Q: The target is the hexapeptide repeat of succinyl-transferase from Clostridium: MRKIISVVSFLRLKIRLGKKLKMYPQNDLSGKVDIKIEKDAEIMIGRGLHSIGPLYLKAIHSGCIILGKNCFFNHNCSITAERKIQIGDSCCFGNNLVIVDHDHDIRNITNGEFISDDIVIGNKVWVGANVTILRGTYIGDNCVIAANSVVKGNIEDGTIYREKKYIKTKTIK

The starting nanobody, numbered sequentially along its chain, is: EVQLVESGGGLVQTGDSLRLSCAASGSLSRINAMAWFRQAPGKQRELVARVLSNGSTLYADFAKVRFTISRDTAKQTVYLQMSSLRPEDTAVYYCAVMDERDLYWGQGTQVTVSS

Backbone model:
Amino acid sequence: MRKIISVVSFLRLKIRLGKKLKMYPQNDLSGKVDIKIEKDAEIMIGRGLHSIGPLYLKAIHSGCIILGKNCFFNHNCSITAERKIQIGDSCCFGNNLVIVDHDHDIRNITNGEFISDDIVIGNKVWVGANVTILRGTYIGDNCVIAANSVVKGNIEDGTIYREKKYIKTKTIK
Amino acid sequence: EVQLVESGGGLVQTGDSLRLSCAASGSLSRINAMAWFRQAPGKQRELVARVLSNGSTLYADFAKVRFTISRDTAKQTVYLQMSSLRPEDTAVYYCAVMDERDLYWGQGTQVTVSS
Repeated sequence: MRKIISVVSFLRLKIRLGKKLKMYPQNDLSGKVDIKIEKDAEIMIGRGLHSIGPLYLKAIHSGCIILGKNCFFNHNCSITAERKIQIGDSCCFGNNLVIVDHDHDIRNITNGEFISDDIVIGNKVWVGANVTILRGTYIGDNCVIAANSVVKGNIEDGTIYREKKYIKTKTIK
Repeated sequence: EVQLVESGGGLVQTGDSLRLSCAASGSLSRINAMAWFRQAPGKQRELVARVLSNGSTLYADFAKVRFTISRDTAKQTVYLQMSSLRPEDTAVYYCAVMDERDLYWGQGTQVTVSS
């Protein structure tokens, strides 16, 4: 049953998305996987993806998502790339993940322009529940990201990251 | 409240075997992944092995031949069978469990391998 559902899901995605999606049939897609790829964008997914579902992958404009082999996603994970999000092999992501490589340019908010920076996540990274990973973040290999973190910046290999939360405001000029 | 209780650590000699176990209790939802990590003195914590709800396993290179991860779904327990232990395996071993809501950690169990 699960293998049949996963094969059907794979075939439907490949038929609809064509060459913009590079993906292998060796995945477990029994949960919902919603993939959207705009005209000039692409998504590449390595073998062994296991998603509980739902998983939302969206590449907008000319964005690129690269997902390595053997990654696991818990419930309700969302990855949206306007520029580039690259995730290595064998990562595990808790539920309610959000990864976005862009923000609206608040200086020109009515124009709908984005400010984007690449996100790179290494191999064997474990991410707890309710984590948001923001544009320009680099996470090294073997990191553990504590639940309820908002991650931005460079995180060295083998770090156990736990964010201390502050409230900060800025005036838009 | 979720608790992870590790057991099976201790002092052993080179070449010995140990079996670590980690029992999860409390208000857990469906467990989707279970893992063992280790941290040797002065080193970063590193993955030893993990197992997913679909039975898929992953091992660190140092563990691929000598260690086996398994789980007992009925008991909400994960095991690490360690064989041919070496002094380099000396570390605190931590259990990690991911359910539908969160990632939980045990407090660790010491494994010491003497030459």

A: All structures and binding outcomes here are computational predictions, and none has been measured.

Q: What does D102→E/L103→Q do to the binder?

A: It is computed to be favorable and becomes the parent, the design that further mutations build on. Where leucine lay against the target's W126 and G128, glutamine hydrogen-bonds to W126 and still meets G128. Position 102 gives up target A129 and only grazes N95.

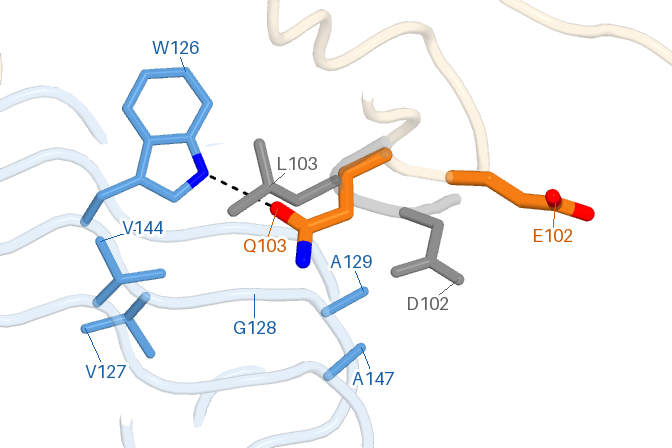
D102→E/L103→Q near target W126, G128 and A129, with old side chains gray, new ones orange and target residues blue. In every panel, a dashed line is a polar contact in that particular model; the text counts only contacts that most of the models share.

Q: What about reverting with Q103→L?

A: That gives a poorer predicted binder, so glutamine stays. Leucine touches the target's W126 and G128 but cannot form the hydrogen bond, suggesting that a polar group suits this spot.

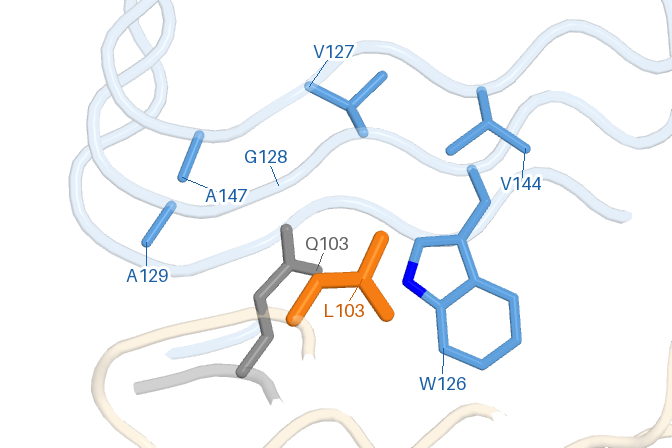
Q103→L beside target W126 and G128.

Q: And S53→I/Q103→Y?

A: This candidate is predicted to be very damaging. Tyrosine trades the bond to target W126 for one to the A147 backbone, and binder E100 loses its bond to target H75. Position 53 makes little contact either way, though its mutation may share the blame.

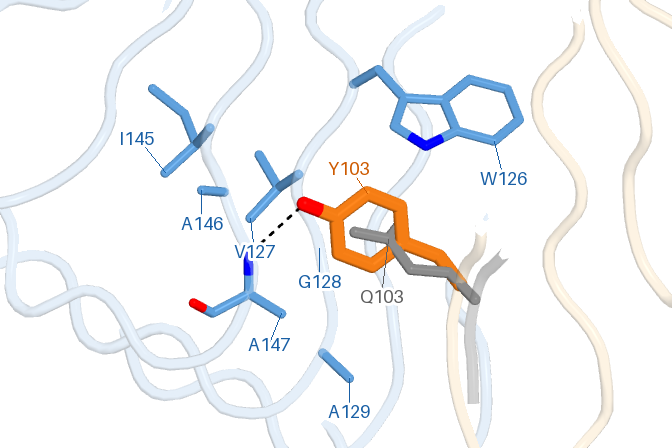
Q103→Y with target G128, A146 and A147.

Q: How does N32→F/L58→I fare?

A: It is predicted to be tolerated, with no clear gain, so the parent stands. Phenylalanine loses the hydrogen bond to target N74 but covers I52, F72, N74 and H75, while isoleucine reaches target N70 as well as S90. Broader contact may offset the missing bond.

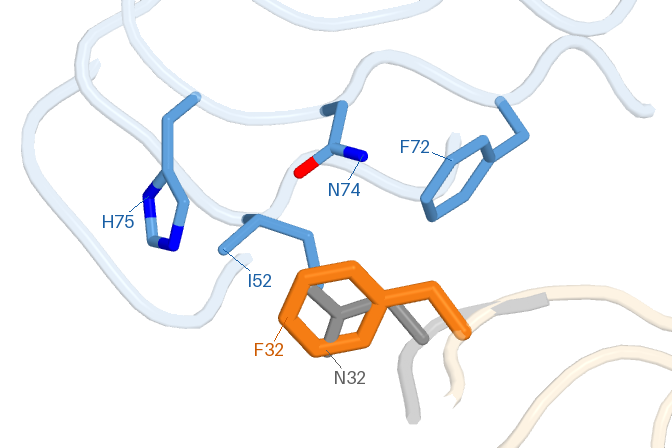
N32→F among target I52, F72, N74 and H75.

Q: What happens with D99→L?

A: It is predicted to stabilize the complex and is carried forward. The contacts do not explain why. Either residue bonds to target N74 through its own backbone, and although binder L58 gains contact with target K124, binder R50, E100 and Q103 lose hydrogen bonds.

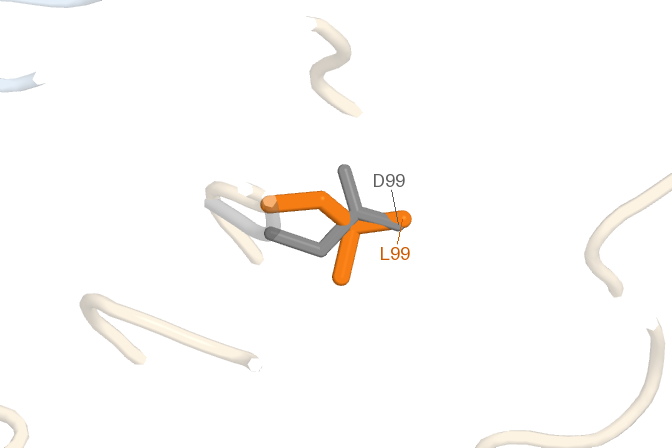
D99→L, with no target residue near enough to draw.

Q: What about A35→F?

A: It is computed to be strongly unfavorable. Alanine sits against the target's W126, and with phenylalanine the binder cannot be placed reliably. The ring is probably too large for that space.

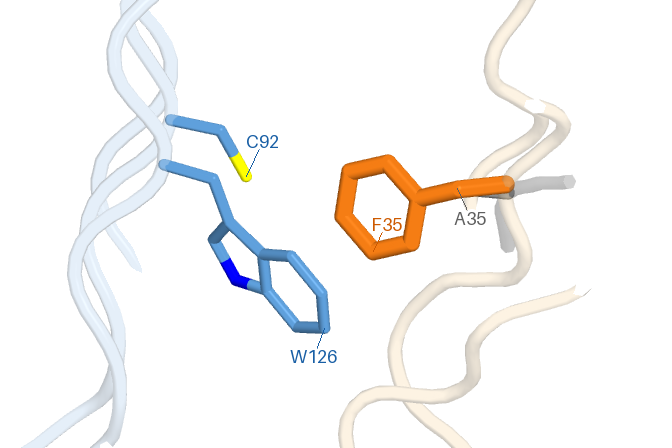
A35→F near target C92 and W126.

Q: And N54→Y, in CDR2?

A: The candidate is a much poorer predicted binder. Asparagine hydrogen-bonds to the target's D28 and touches H50. Tyrosine lies against target R2 and H50 without that bond, suggesting that bulk cannot replace a well-placed donor facing the carboxylate.

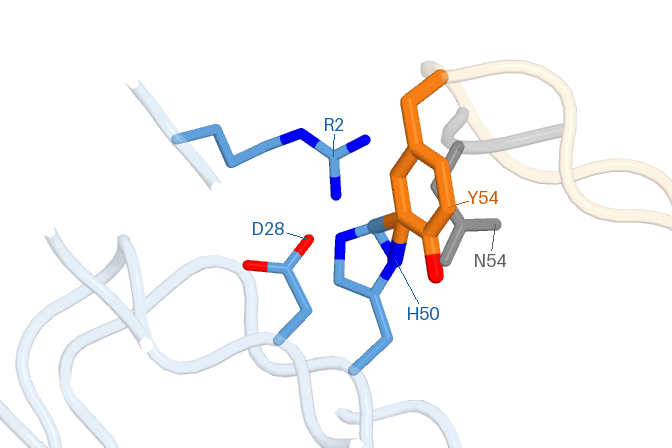
N54→Y with target R2, D28 and H50.

Q: What does N32→L/L99→D do?

A: It is predicted to destabilize the complex greatly. Both positions lose their hydrogen bonds to target N74, and position 32 also loses its close fit against target I52 and F72. Since the pair undoes the favorable mutation at 99, the cost of L32 alone is unclear.

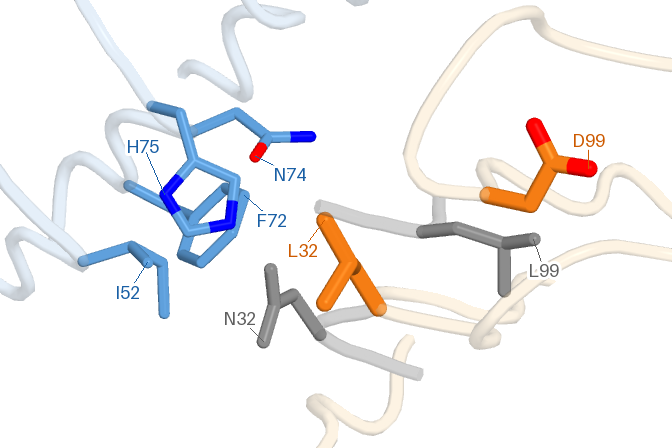
N32→L/L99→D near target I52, F72 and N74.

Q: How about R50→M/E102→Q?

A: This pair is computed to be highly unfavorable, and no dependable binding arrangement emerges. In the parent, R50 rests on target C92 while E102 only brushes target N95. That makes losing arginine the likelier cause, though the two mutations are not separated.

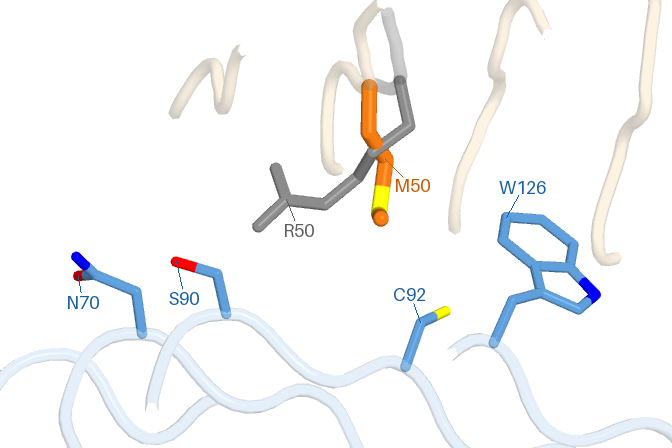
R50→M with target N70, S90, C92 and W126.

Q: And R50→P/M98→G?

A: It is predicted to be severely damaging, leaving the binder's placement uncertain. The parent's M98 nestles among target F72, C92, F93, G94 and W126, and glycine removes that side chain entirely. Proline at 50 replaces the residue touching target C92 and may also distort the binder's strand.

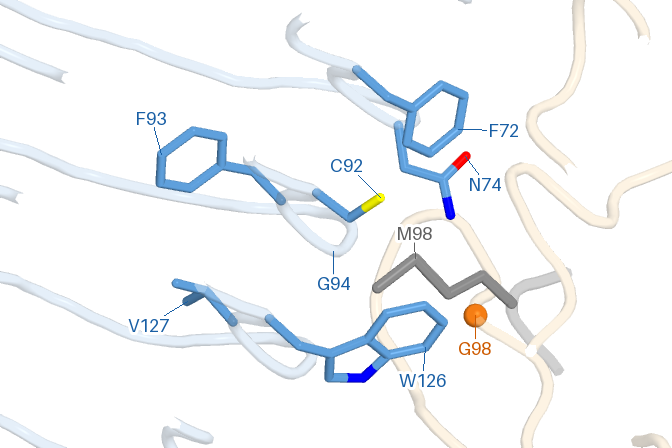
M98→G laid onto the parent's pose, near target F72, C92, F93, G94 and W126.

Q: What about N54→T/M98→I?

A: It is a far poorer predicted binder, again without a reliable model of the complex. Threonine may fall short of target D28, and branched isoleucine may fit between target F72 and W126 less well than flexible methionine. Either could be responsible.

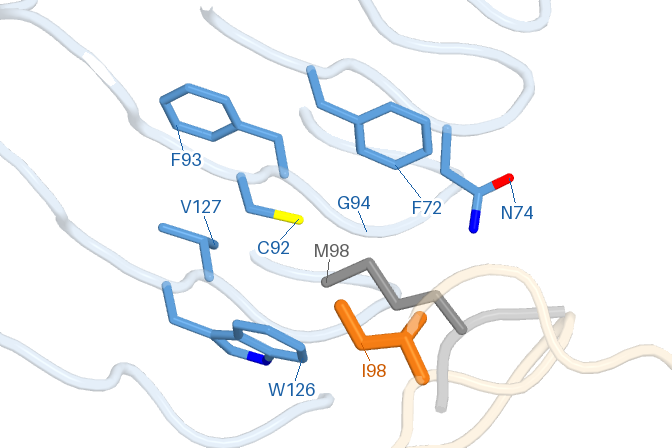
M98→I among target F72, C92, G94 and W126.

Q: How does R50→Y/L58→I come out?

A: It is computed to be strongly unfavorable, even though tyrosine bonds to the target's S90 backbone and touches C92 and W126. Position 58 loses target K124, and binder M98 loses target F72. Because L58→I appeared in a tolerated pair, suspicion falls on the tyrosine, which may unsettle M98.

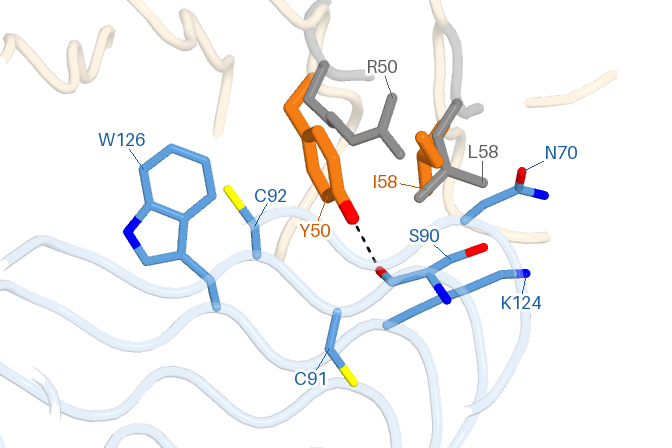
R50→Y/L58→I with target S90, C92, K124 and W126.

Q: And L58→Y/E100→S?

A: This is predicted to destabilize the complex. Tyrosine keeps leucine's contacts with target S90 and K124, whereas the short serine scarcely reaches target H75, where glutamate rested. That loss is a plausible cause.

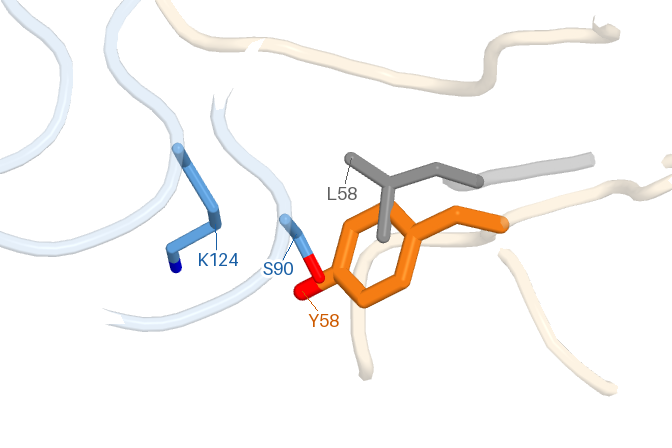
L58→Y beside target S90 and K124.

Q: What does N32→T/R101→A do?

A: It is predicted to be very damaging. Threonine preserves the contacts with target I52 and F72 and the bond to N74. Alanine at 101 loses the hydrogen bonds to target H75 and N95, but the pair cannot show whether that visible loss is the cause.

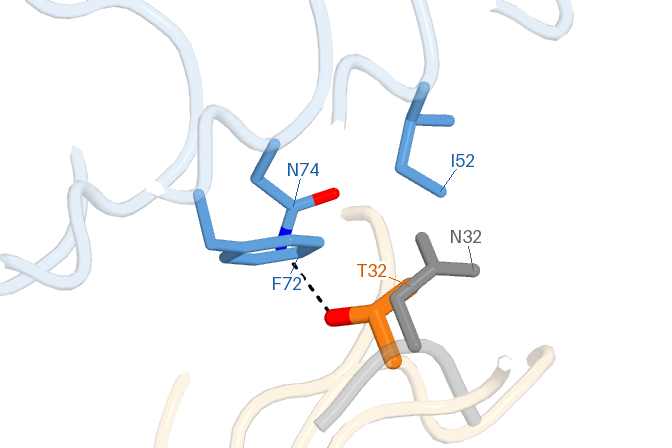
N32→T near target I52, F72 and N74.

Q: What about A33→M, in CDR1?

A: It is computed to be unfavorable. Methionine extends beyond target F72 to C92 and W126, but binder A35, F37 and N54 lose close contact with target W126, V144 and D28, respectively. The added bulk seems to disturb the surrounding fit.

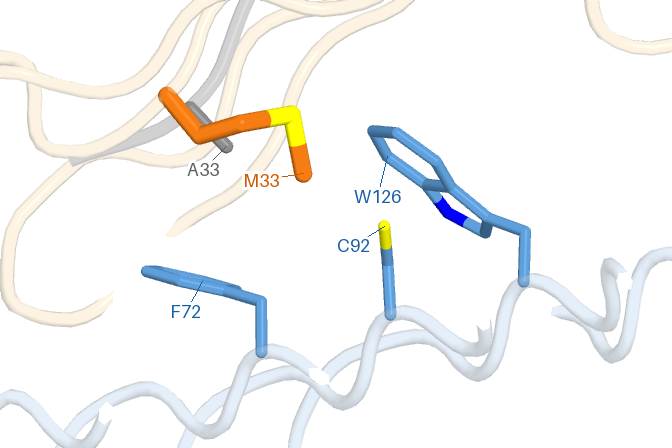
A33→M with target F72, C92 and W126.

Q: And L52→M/Q103→L?

A: The result is a much poorer predicted binder whose position on the target is unresolved. The parent's L52 lies against target H50 and F72, and its Q103 against target G128. Q103→L was already unfavorable alone, so methionine's share is unknown.

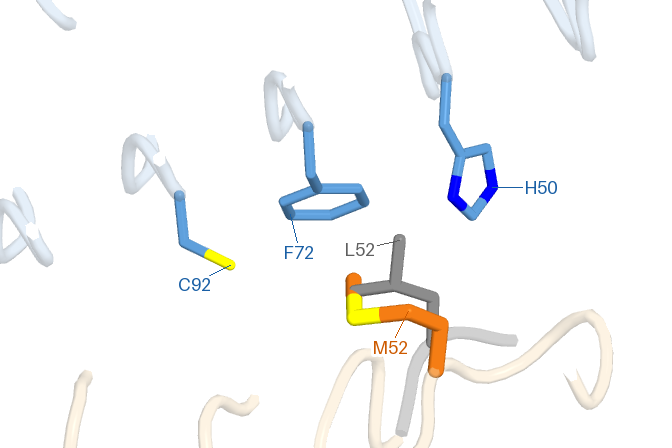
L52→M near target H50, F72 and C92.

Q: How does N54→H/L58→Y fare?

A: It is predicted to destabilize the complex greatly. Histidine keeps contact with target H50 but loses the bond to D28, while tyrosine retains target S90 and K124. Together with N54→Y, this suggests that the D28 bond matters.

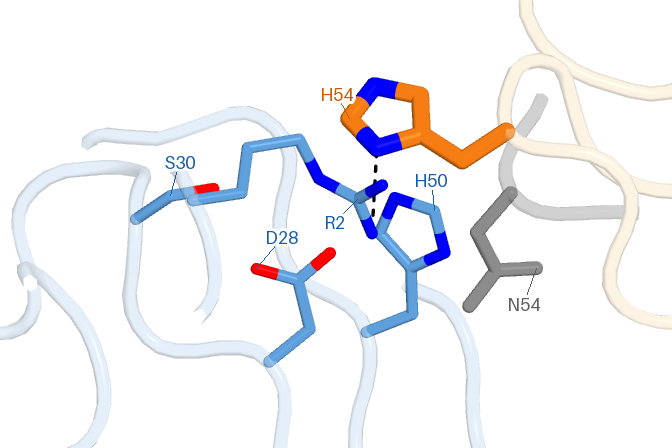
N54→H with target R2, D28 and H50.

Q: What about A35→V/R101→I?

A: It is predicted to be advantageous and becomes the parent. Valine stays against target W126, perhaps filling the space better than alanine. Isoleucine loses the bonds to target H75 and N95, so these appear dispensable and may not explain the earlier N32→T/R101→A result. Binder Q44 and R50 gain bonds to the target backbone at D157 and N70, respectively. Neither mutation can be credited alone.

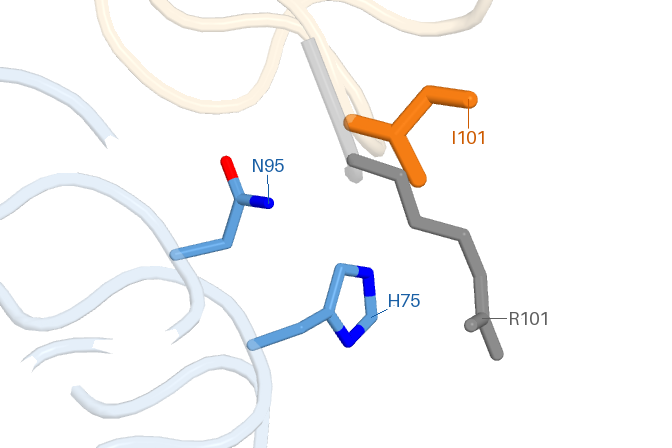
R101→I beside target H75 and N95.

Q: Which design is best overall?

A: The one carrying A35→V/D99→L/R101→I/D102→E/L103→Q. It is a far better predicted binder than the starting nanobody, with a confidently modelled interface. Its sequence is: EVQLVESGGGLVQTGDSLRLSCAASGSLSRINAMVWFRQAPGKQRELVARVLSNGSTLYADFAKVRFTISRDTAKQTVYLQMSSLRPEDTAVYYCAVMLEIEQYWGQGTQVTVSS

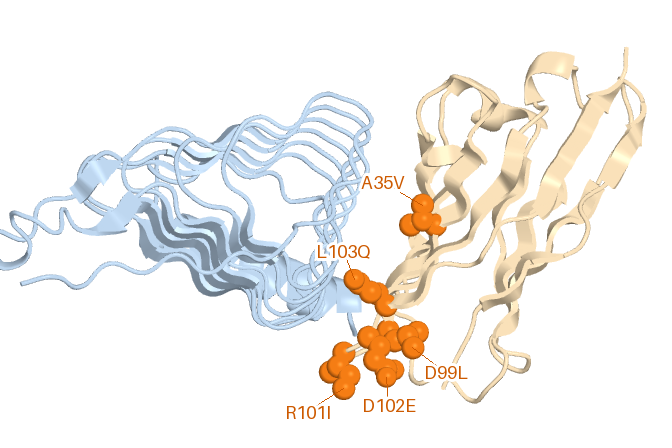
The whole final complex, with the target pale blue, the binder pale orange and the mutated side chains as orange spheres.

Q: What does this target want from a binder?

A: The predictions favor closely fitted nonpolar side chains around the target's F72 and W126. On the binder, that means flexible M98 at the center, L52 alongside, small residues at 33 and 35, and framework F37 and W105 against the target's tryptophan.

Around this core they favor polar partners: binder N54 for target D28, binder N32 for target N74, and binder R50 for the target's N70 backbone and C92. Binder E100 meets target H75, and glutamine is preferred to leucine at 103, although its hydrogen bond ends up with the target's A129 backbone instead of W126. Leucine is favored over aspartate at 99, for reasons the contacts leave open.

The predictions argue against bulky residues at binder positions 33 and 35 and rings at 54. Every candidate replacing R50 or M98 is also strongly unfavorable, though each carries two mutations. Extra contact at one position seems to offer little when it disturbs the fit elsewhere.